User: The target is transcription factor E from Haloarcula marismortui: MAFEELLEDPVIQKYLHELVGPKGMPVAAAPPDGEVTDEELAEELGLELNDVRRALFILYENDLATYRRLRDEDSGWLTYLWTFQYEKIPEQLQEEMHRLLDGLEERREYERENEFYLCEHCGIRFEFGEAMEFGFECPECGNQVETMENTRLVTAMENRLEELRDELNADVDVEA

The starting design is a 91-residue minibinder: SEFHLRRLRRLVRRAIRLAREITRLAREGSSEEDEREISRLLRQFDRTLQEIDELVEESGDEDVEREYRVYDPELNALFDELFDAVMRFRQ

This is the structural model for those sequences.
């Protein structure tokens, strides 16, 4: 219903696909209008019950599905009724982009604020203070560590940060 | 191939360990810190299962598919327990 328009957006399709994987996408792409059990959803979609449950669980972890427990009047057993909350996709996508942005900013600052040394034998990178404490010899193998220039890495991070900020700003005003 | 079989076994062992730890934590824990740890482990578990699925599909190897089918019932049973435990924890 209202979710059909959201699911037409390629960015949202990609987000969901990465979230639930190829096996979960049939579930994510077919949100029901109301409450359903996992068994009803599995039957409607022709999927294994545990594949549906995996997808629902991932959606729950991302606040895109929720459930309530109630006593089933027909059987008297406890039943979990699932509801999809796809109206929260813009918020969840924005939160994901903020997490990526924050992590990349933190890594960029770390790379800019430090000088690094590399043991080419072990592939281990050391900060300047660590390299000095070890006398510029790798504590694992004893080989001399040498300066490792990271200007291209920092530039790549800066470029990626700019891309993420542009994407985040393009999304901010639509769902307010 | 023997490379893909060894990789499958490592991934399956990791999935089993994660499922058991999540189930234990959900049954024994109660705090917000426990909830955050459960969520963190669940993301690792899901990624591990996705890697298994990709390996089985991409290998095209009958030996890999056959061995996966041996593990599948155990993985499903562990997931059933994990699912129930986490659903109860979160109420």
């Amino acid at each position: 219903m209202a979710f059909e328009e959201l699911l037409e957006d390629p960015v949202i399709q990609k987000y969901l696909h990465e979230l639930v994987g190829p096996k979960g996408m049939p579930v994510a792409a077919a949100p029901p209008d109301g409450e359903v059990t996992d068994e009803e959803l599995a039957e409607e979609l022709g999927l294994e019950l545990n594949d549906v449950r995996r997808a629902l669980f991932i959606l729950y972890e991302n606040d895109l599905a929720t459930y309530r427990r109630l006593r089933d009047e027909d059987s008297g057993w406890l039943t979990y009724l699932w509801t999809f909350q796809y109206e929260k996709i813009p918020e969840q996508l924005q939160e994901e982009m903020h997490r990526l942005l924050d992590g990349l900013e933190e890594r960029r600052e770390y790379e800019r604020e430090n000088e690094f040394y590399l043991c080419e034998h072990c592939g281990i990178r050391f900060e300047f203070g660590e390299a000095m404490e070890f006398g510029f010899e790798c504590p694992e193998c004893g080989n001399q560590v040498e300066t490792m220039e990271n200007t291209r890495l920092v530039t790549a991070m800066e470029n990626r940060l700019e891309e993420l900020r542009d994407e985040l700003n393009a999304d901010v005003d639509v769902e307010a | 191939s023997e490379f893909h079989l060894r990789r499958l076994r490592r991934l399956v062992r990791r999935a089993i360990r994660l499922a058991r730890e999540i189930t234990r934590l959900a049954r024994e824990g109660s705090s917000e810190e426990d909830e955050r740890e459960i969520s963190r482990l669940l993301r690792q578990f899901d990624r591990t299962l996705q890697e298994i699925d990709e390996l089985v599909e991409e290998s095209g190897d009958e030996d890999v598919e056959r061995e996966y089918r041996v593990y599948d019932p155990e993985l499903n049973a562990l997931f059933d327990e994990l699912f129930d435990a986490v659903m109860r924890f979160r109420q």

How does it sit?

Advisor: Its second and third helices form the interface. Binder Leu42, Leu82, Phe83, Val86 and Met87 surround target Phe57, while binder Asp53 and Arg90 add salt bridges. All structures and binding outcomes here are computer predictions, not measurements.

User: Is mutating the binder's glutamine 50 to valine, asparagine 76 to serine and phenylalanine 83 to tryptophan expected to enhance or reduce affinity?

Advisor: It is expected to do neither, so the start remains the parent sequence. Val50 meets target Val20, Ser76 loses the hydrogen bond to target Asn50, and Trp83 keeps phenylalanine's partners. Gains and losses may cancel.

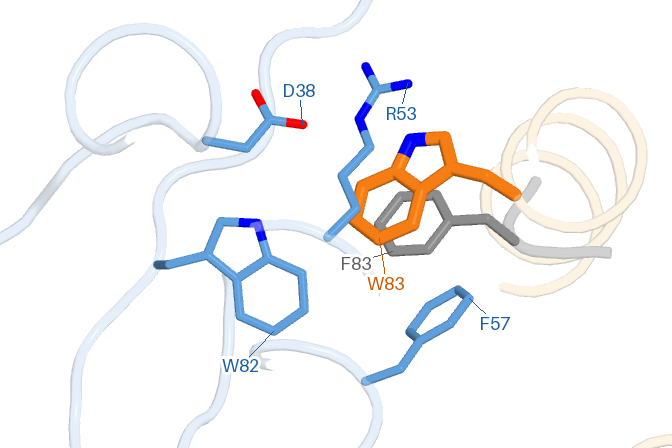
Phenylalanine 83 to tryptophan near target Arg53, Phe57 and Trp82, with the old side chain gray, the new orange and the target blue. Here and below, any dashes link polar atoms that lie close in one sampled model; a bond that most other predictions lack is treated as absent in the text.

User: Do glutamine 50 to isoleucine, glutamate 57 to aspartate and aspartate 80 to histidine give better affinity?

Advisor: No, predicted affinity is poorer. Ile50 rests on target Val20 and Gly21, and Asp57 grazes target Pro22, but His80 gives up a hydrogen bond to target Asn50. No single mutation can be blamed.

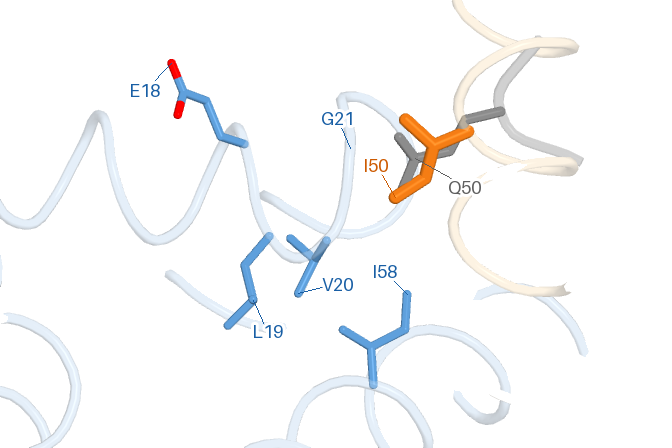
Glutamine 50 to isoleucine, near target Val20 and Gly21.

User: Does binding improve with arginine 17 to glutamate, leucine 42 to alanine and glutamate 51 to lysine?

Advisor: No, modelled binding probably declines. Positions 17 and 51 make no lasting target contact, before or after. Ala42 still reaches target Phe57 and adds target Glu61, but offers less hydrophobic surface, a possible cost this round doesn't isolate.

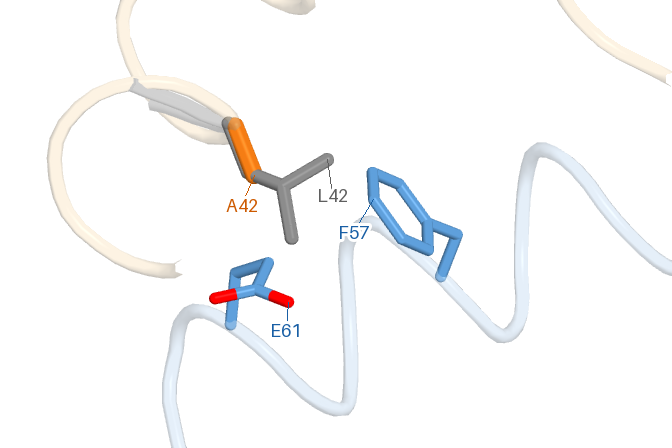
Leucine 42 to alanine beside target Phe57 and Glu61, with the old binder overlaid on the new pose.

User: How would leucine 82 to valine change engagement?

Advisor: It weakens predicted engagement. Valine still touches target Phe57, but neighboring binder Phe79, Phe83 and Met87 each lose a contact. The shorter, branched side chain may support this cluster less well.

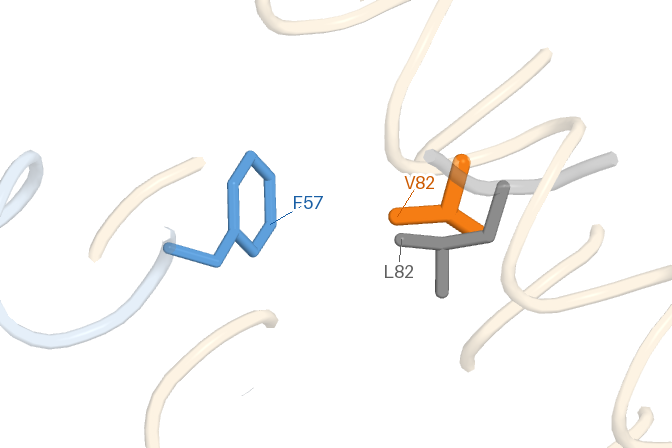
Leucine 82 to valine, beside target Phe57.

User: Explain what glutamine 50 to histidine does.

Advisor: It impairs computed binding. Glutamine only skims the target around Val20, whereas histidine leans on target Pro22. Binder Ser39 loses its hydrogen bond to target Glu61, though the contacts give no clear cause.

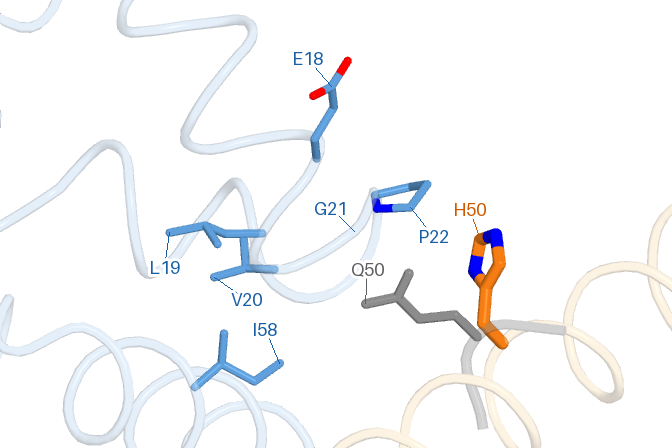
Glutamine 50 to histidine, near target Val20, Gly21 and Pro22.

User: Is phenylalanine 83 to tryptophan alone expected to enhance or reduce affinity?

Advisor: It is expected to enhance it, and this becomes the parent sequence. Both rings lie against target Arg53, Phe57 and Trp82, and tryptophan may fit that site more snugly. The first round's other two mutations apparently offset this benefit.

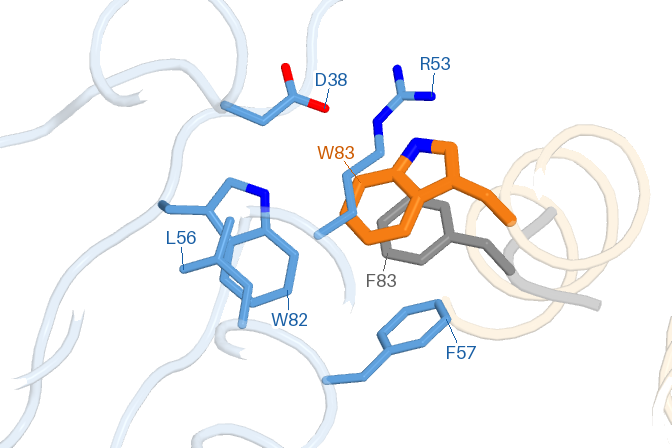
Phenylalanine 83 to tryptophan, among target Arg53, Leu56, Phe57 and Trp82.

User: Does glutamate 35 to leucine give better affinity than this parent sequence has?

Advisor: No, predicted affinity is far poorer. Neither residue holds a target contact, yet binder Arg43 and Arg90 both lose salt bridges to target Glu61. The effect seems indirect, and its size is hard to explain.

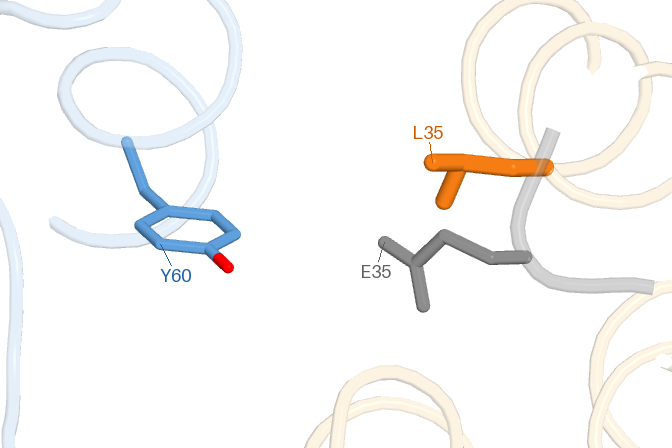
Glutamate 35 to leucine, with target Tyr60.

User: Does binding improve with aspartate 80 to serine?

Advisor: No, modelled binding declines sharply. Serine hydrogen-bonds to target Arg53 instead of target Asn50, and binder Ser39 and Arg43 lose their links to target Glu61. A negative charge may suit this arginine-bearing stretch of the target better.

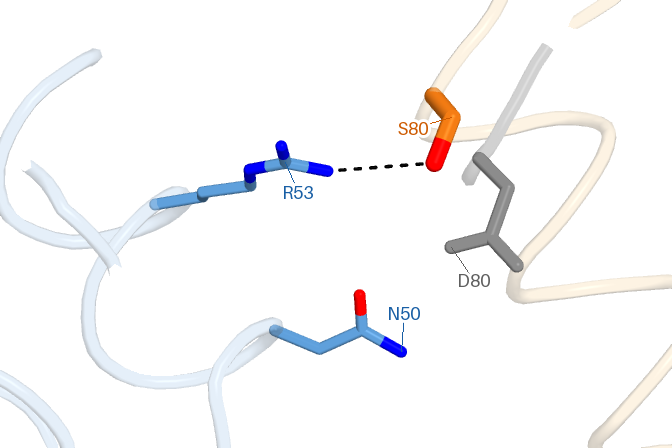
Aspartate 80 to serine, near target Asn50 and Arg53.

User: How would arginine 88 to glutamate change engagement?

Advisor: Predicted engagement is about unchanged. Either side chain merely brushes target Arg69 and Tyr80, which may be why reversing the charge matters little.

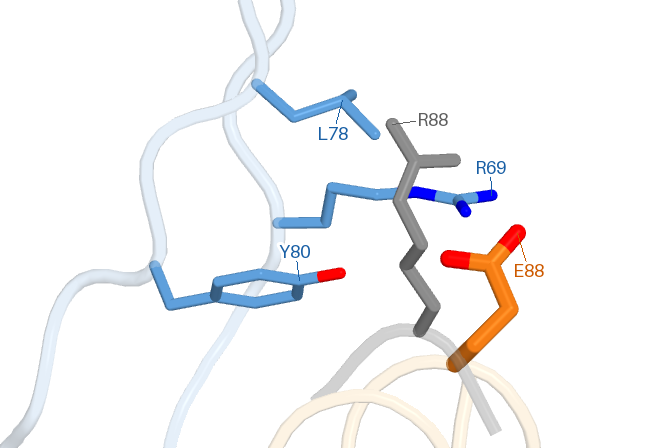
Arginine 88 to glutamate, near target Arg69, Leu78 and Tyr80.

User: Explain what phenylalanine 79 to tryptophan does.

Advisor: It impairs computed binding. Both rings contact target Asn50, Arg53, Arg54 and Phe57, but binder Asp80 trades its hydrogen bond with target Asn50 for a salt bridge with target Arg53. The extra bulk may displace its neighbors.

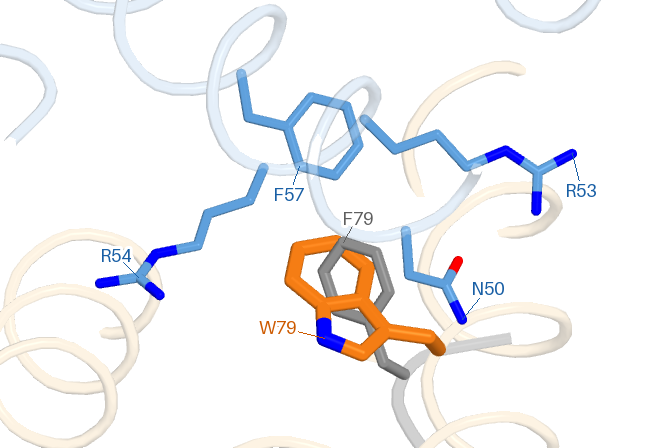
Phenylalanine 79 to tryptophan, among target Asn50, Arg53, Arg54 and Phe57.

User: Are glutamine 50 to valine, glutamate 54 to phenylalanine and asparagine 76 to serine expected to enhance or reduce affinity?

Advisor: They are expected to enhance it slightly, and all three enter the parent sequence. Phe54 covers target His17, Glu18, Gly21 and Pro22, where glutamate has no stable contact. Val50 settles on target Val20 and Gly21, while position 76 stays marginal. Only position 54 separates this design from the first round's, suggesting that replacing its glutamate supplies the gain.

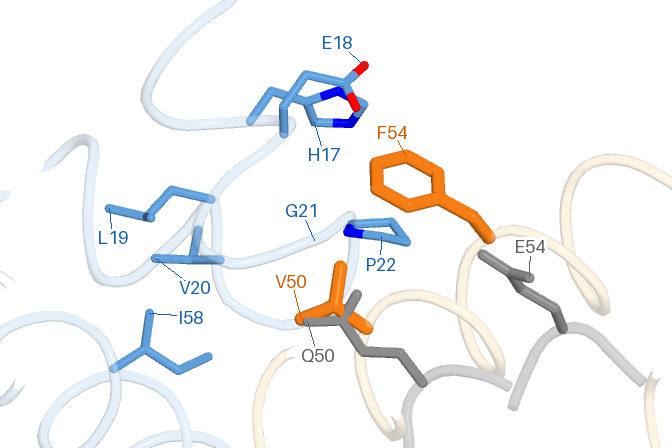
Glutamine 50 to valine and glutamate 54 to phenylalanine, along target His17 through Pro22.

User: Do aspartate 46 to leucine, valine 50 to methionine and phenylalanine 54 to arginine give better affinity?

Advisor: No, predicted affinity is about equal. Leu46 adds contact with target Phe57, Met50 keeps target Val20 but not Gly21, and Arg54 lets go of the patch phenylalanine covers. These shifts may balance.

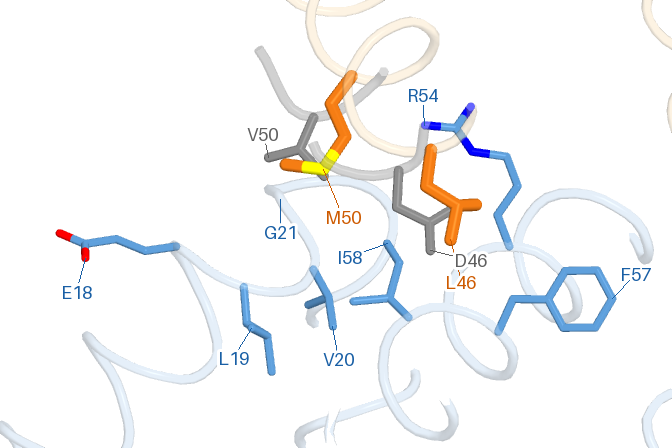
Valine 50 to methionine and aspartate 46 to leucine, near target Val20, Phe57 and Ile58.

User: Does binding improve with phenylalanine 54 to tyrosine?

Advisor: No, modelled binding is on a par. Tyrosine keeps most of the ring's packing and hydrogen-bonds to target His17. Such bonds may add little when water can make them too.

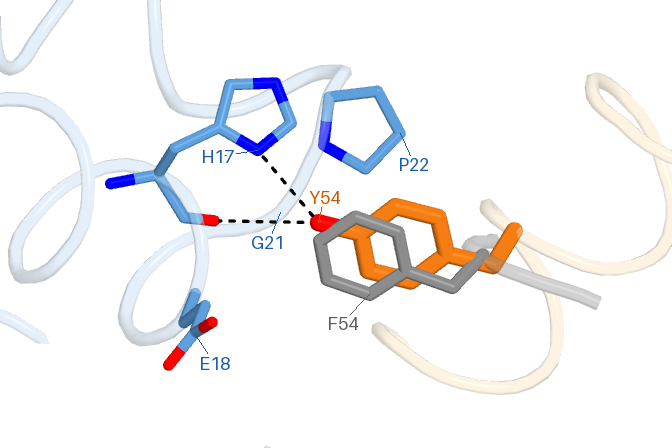
Phenylalanine 54 to tyrosine, near target His17, Glu18, Gly21 and Pro22.

User: How would aspartate 46 to leucine alone change engagement?

Advisor: It slightly strengthens predicted engagement and joins the parent sequence. Aspartate touches target Ile58, whereas leucine spans target Phe57 and Ile58. A nonpolar side chain plausibly suits that hydrophobic pair better than a charge does.

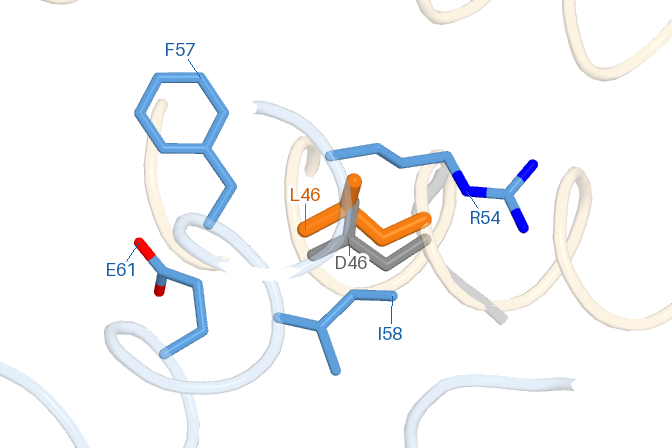
Aspartate 46 to leucine, beside target Phe57 and Ile58.

User: Explain what phenylalanine 54 to arginine does by itself.

Advisor: It leaves computed binding about unchanged. Ring packing gives way to a salt bridge with target Glu18 and hydrogen bonds to the backbone of target His17 and Glu18. Since phenylalanine, tyrosine and arginine fare alike, what counts may be avoiding a negative charge near that glutamate.

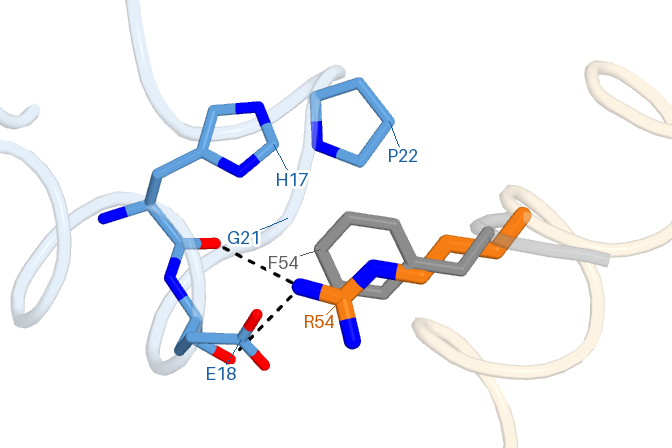
Phenylalanine 54 to arginine, near target His17 and Glu18.

User: Is tryptophan 83 to histidine expected to enhance or reduce affinity?

Advisor: Neither is expected, so tryptophan stays. Histidine holds target Arg53 and Phe57 but loses target Trp82, so size alone seems not to explain tryptophan's edge over phenylalanine. Histidine and tryptophan share a polar ring nitrogen, though no contact shows a role for it.

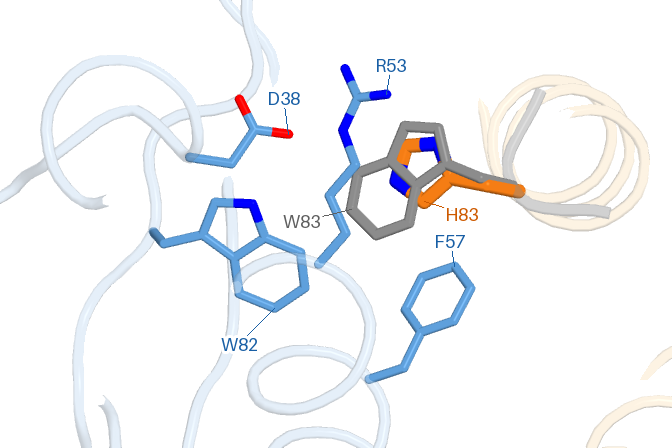
Tryptophan 83 to histidine, near target Asp38, Arg53, Phe57 and Trp82.

User: Which design is best overall?

Advisor: The one carrying Leu46, Val50, Phe54, Ser76 and Trp83: SEFHLRRLRRLVRRAIRLAREITRLAREGSSEEDEREISRLLRQFLRTLVEIDFLVEESGDEDVEREYRVYDPELSALFDELWDAVMRFRQ

It is predicted to bind far better than the start, with a confidently modelled interface.

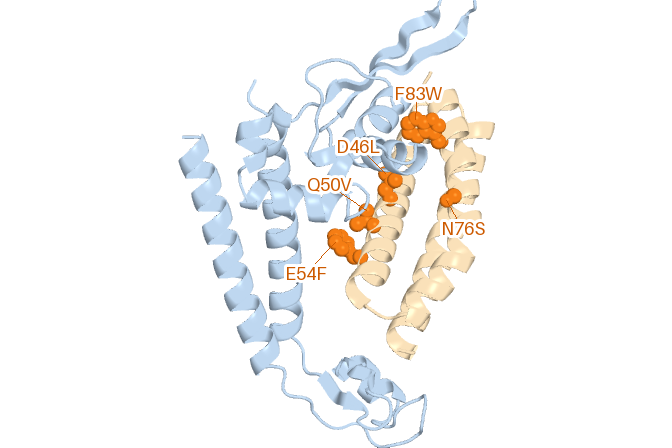
The whole complex, with the target pale blue, the binder pale orange and side chains differing from the start as orange spheres.

User: What does this target want from a binder?

Advisor: The predictions favor a hydrophobic cluster around target Phe57, built from binder Leu42, Leu46, Phe79, Leu82, Val86 and Met87, with tryptophan or histidine at 83. Along target His17 through Pro22, they accept Val50 and favor an aromatic residue or arginine over glutamate at binder position 54.

Polar contacts frame the cluster: binder Asp53 pairs with target Lys23 and Arg54, binder Arg43 and Arg90 with target Glu61, and binder Asp80 with target Asn50.

In the binder, the predictions argue against histidine at 50, tryptophan at 79 and valine at 82, and most strongly against serine at 80 and leucine at 35, even though position 35 makes no lasting contact with the target.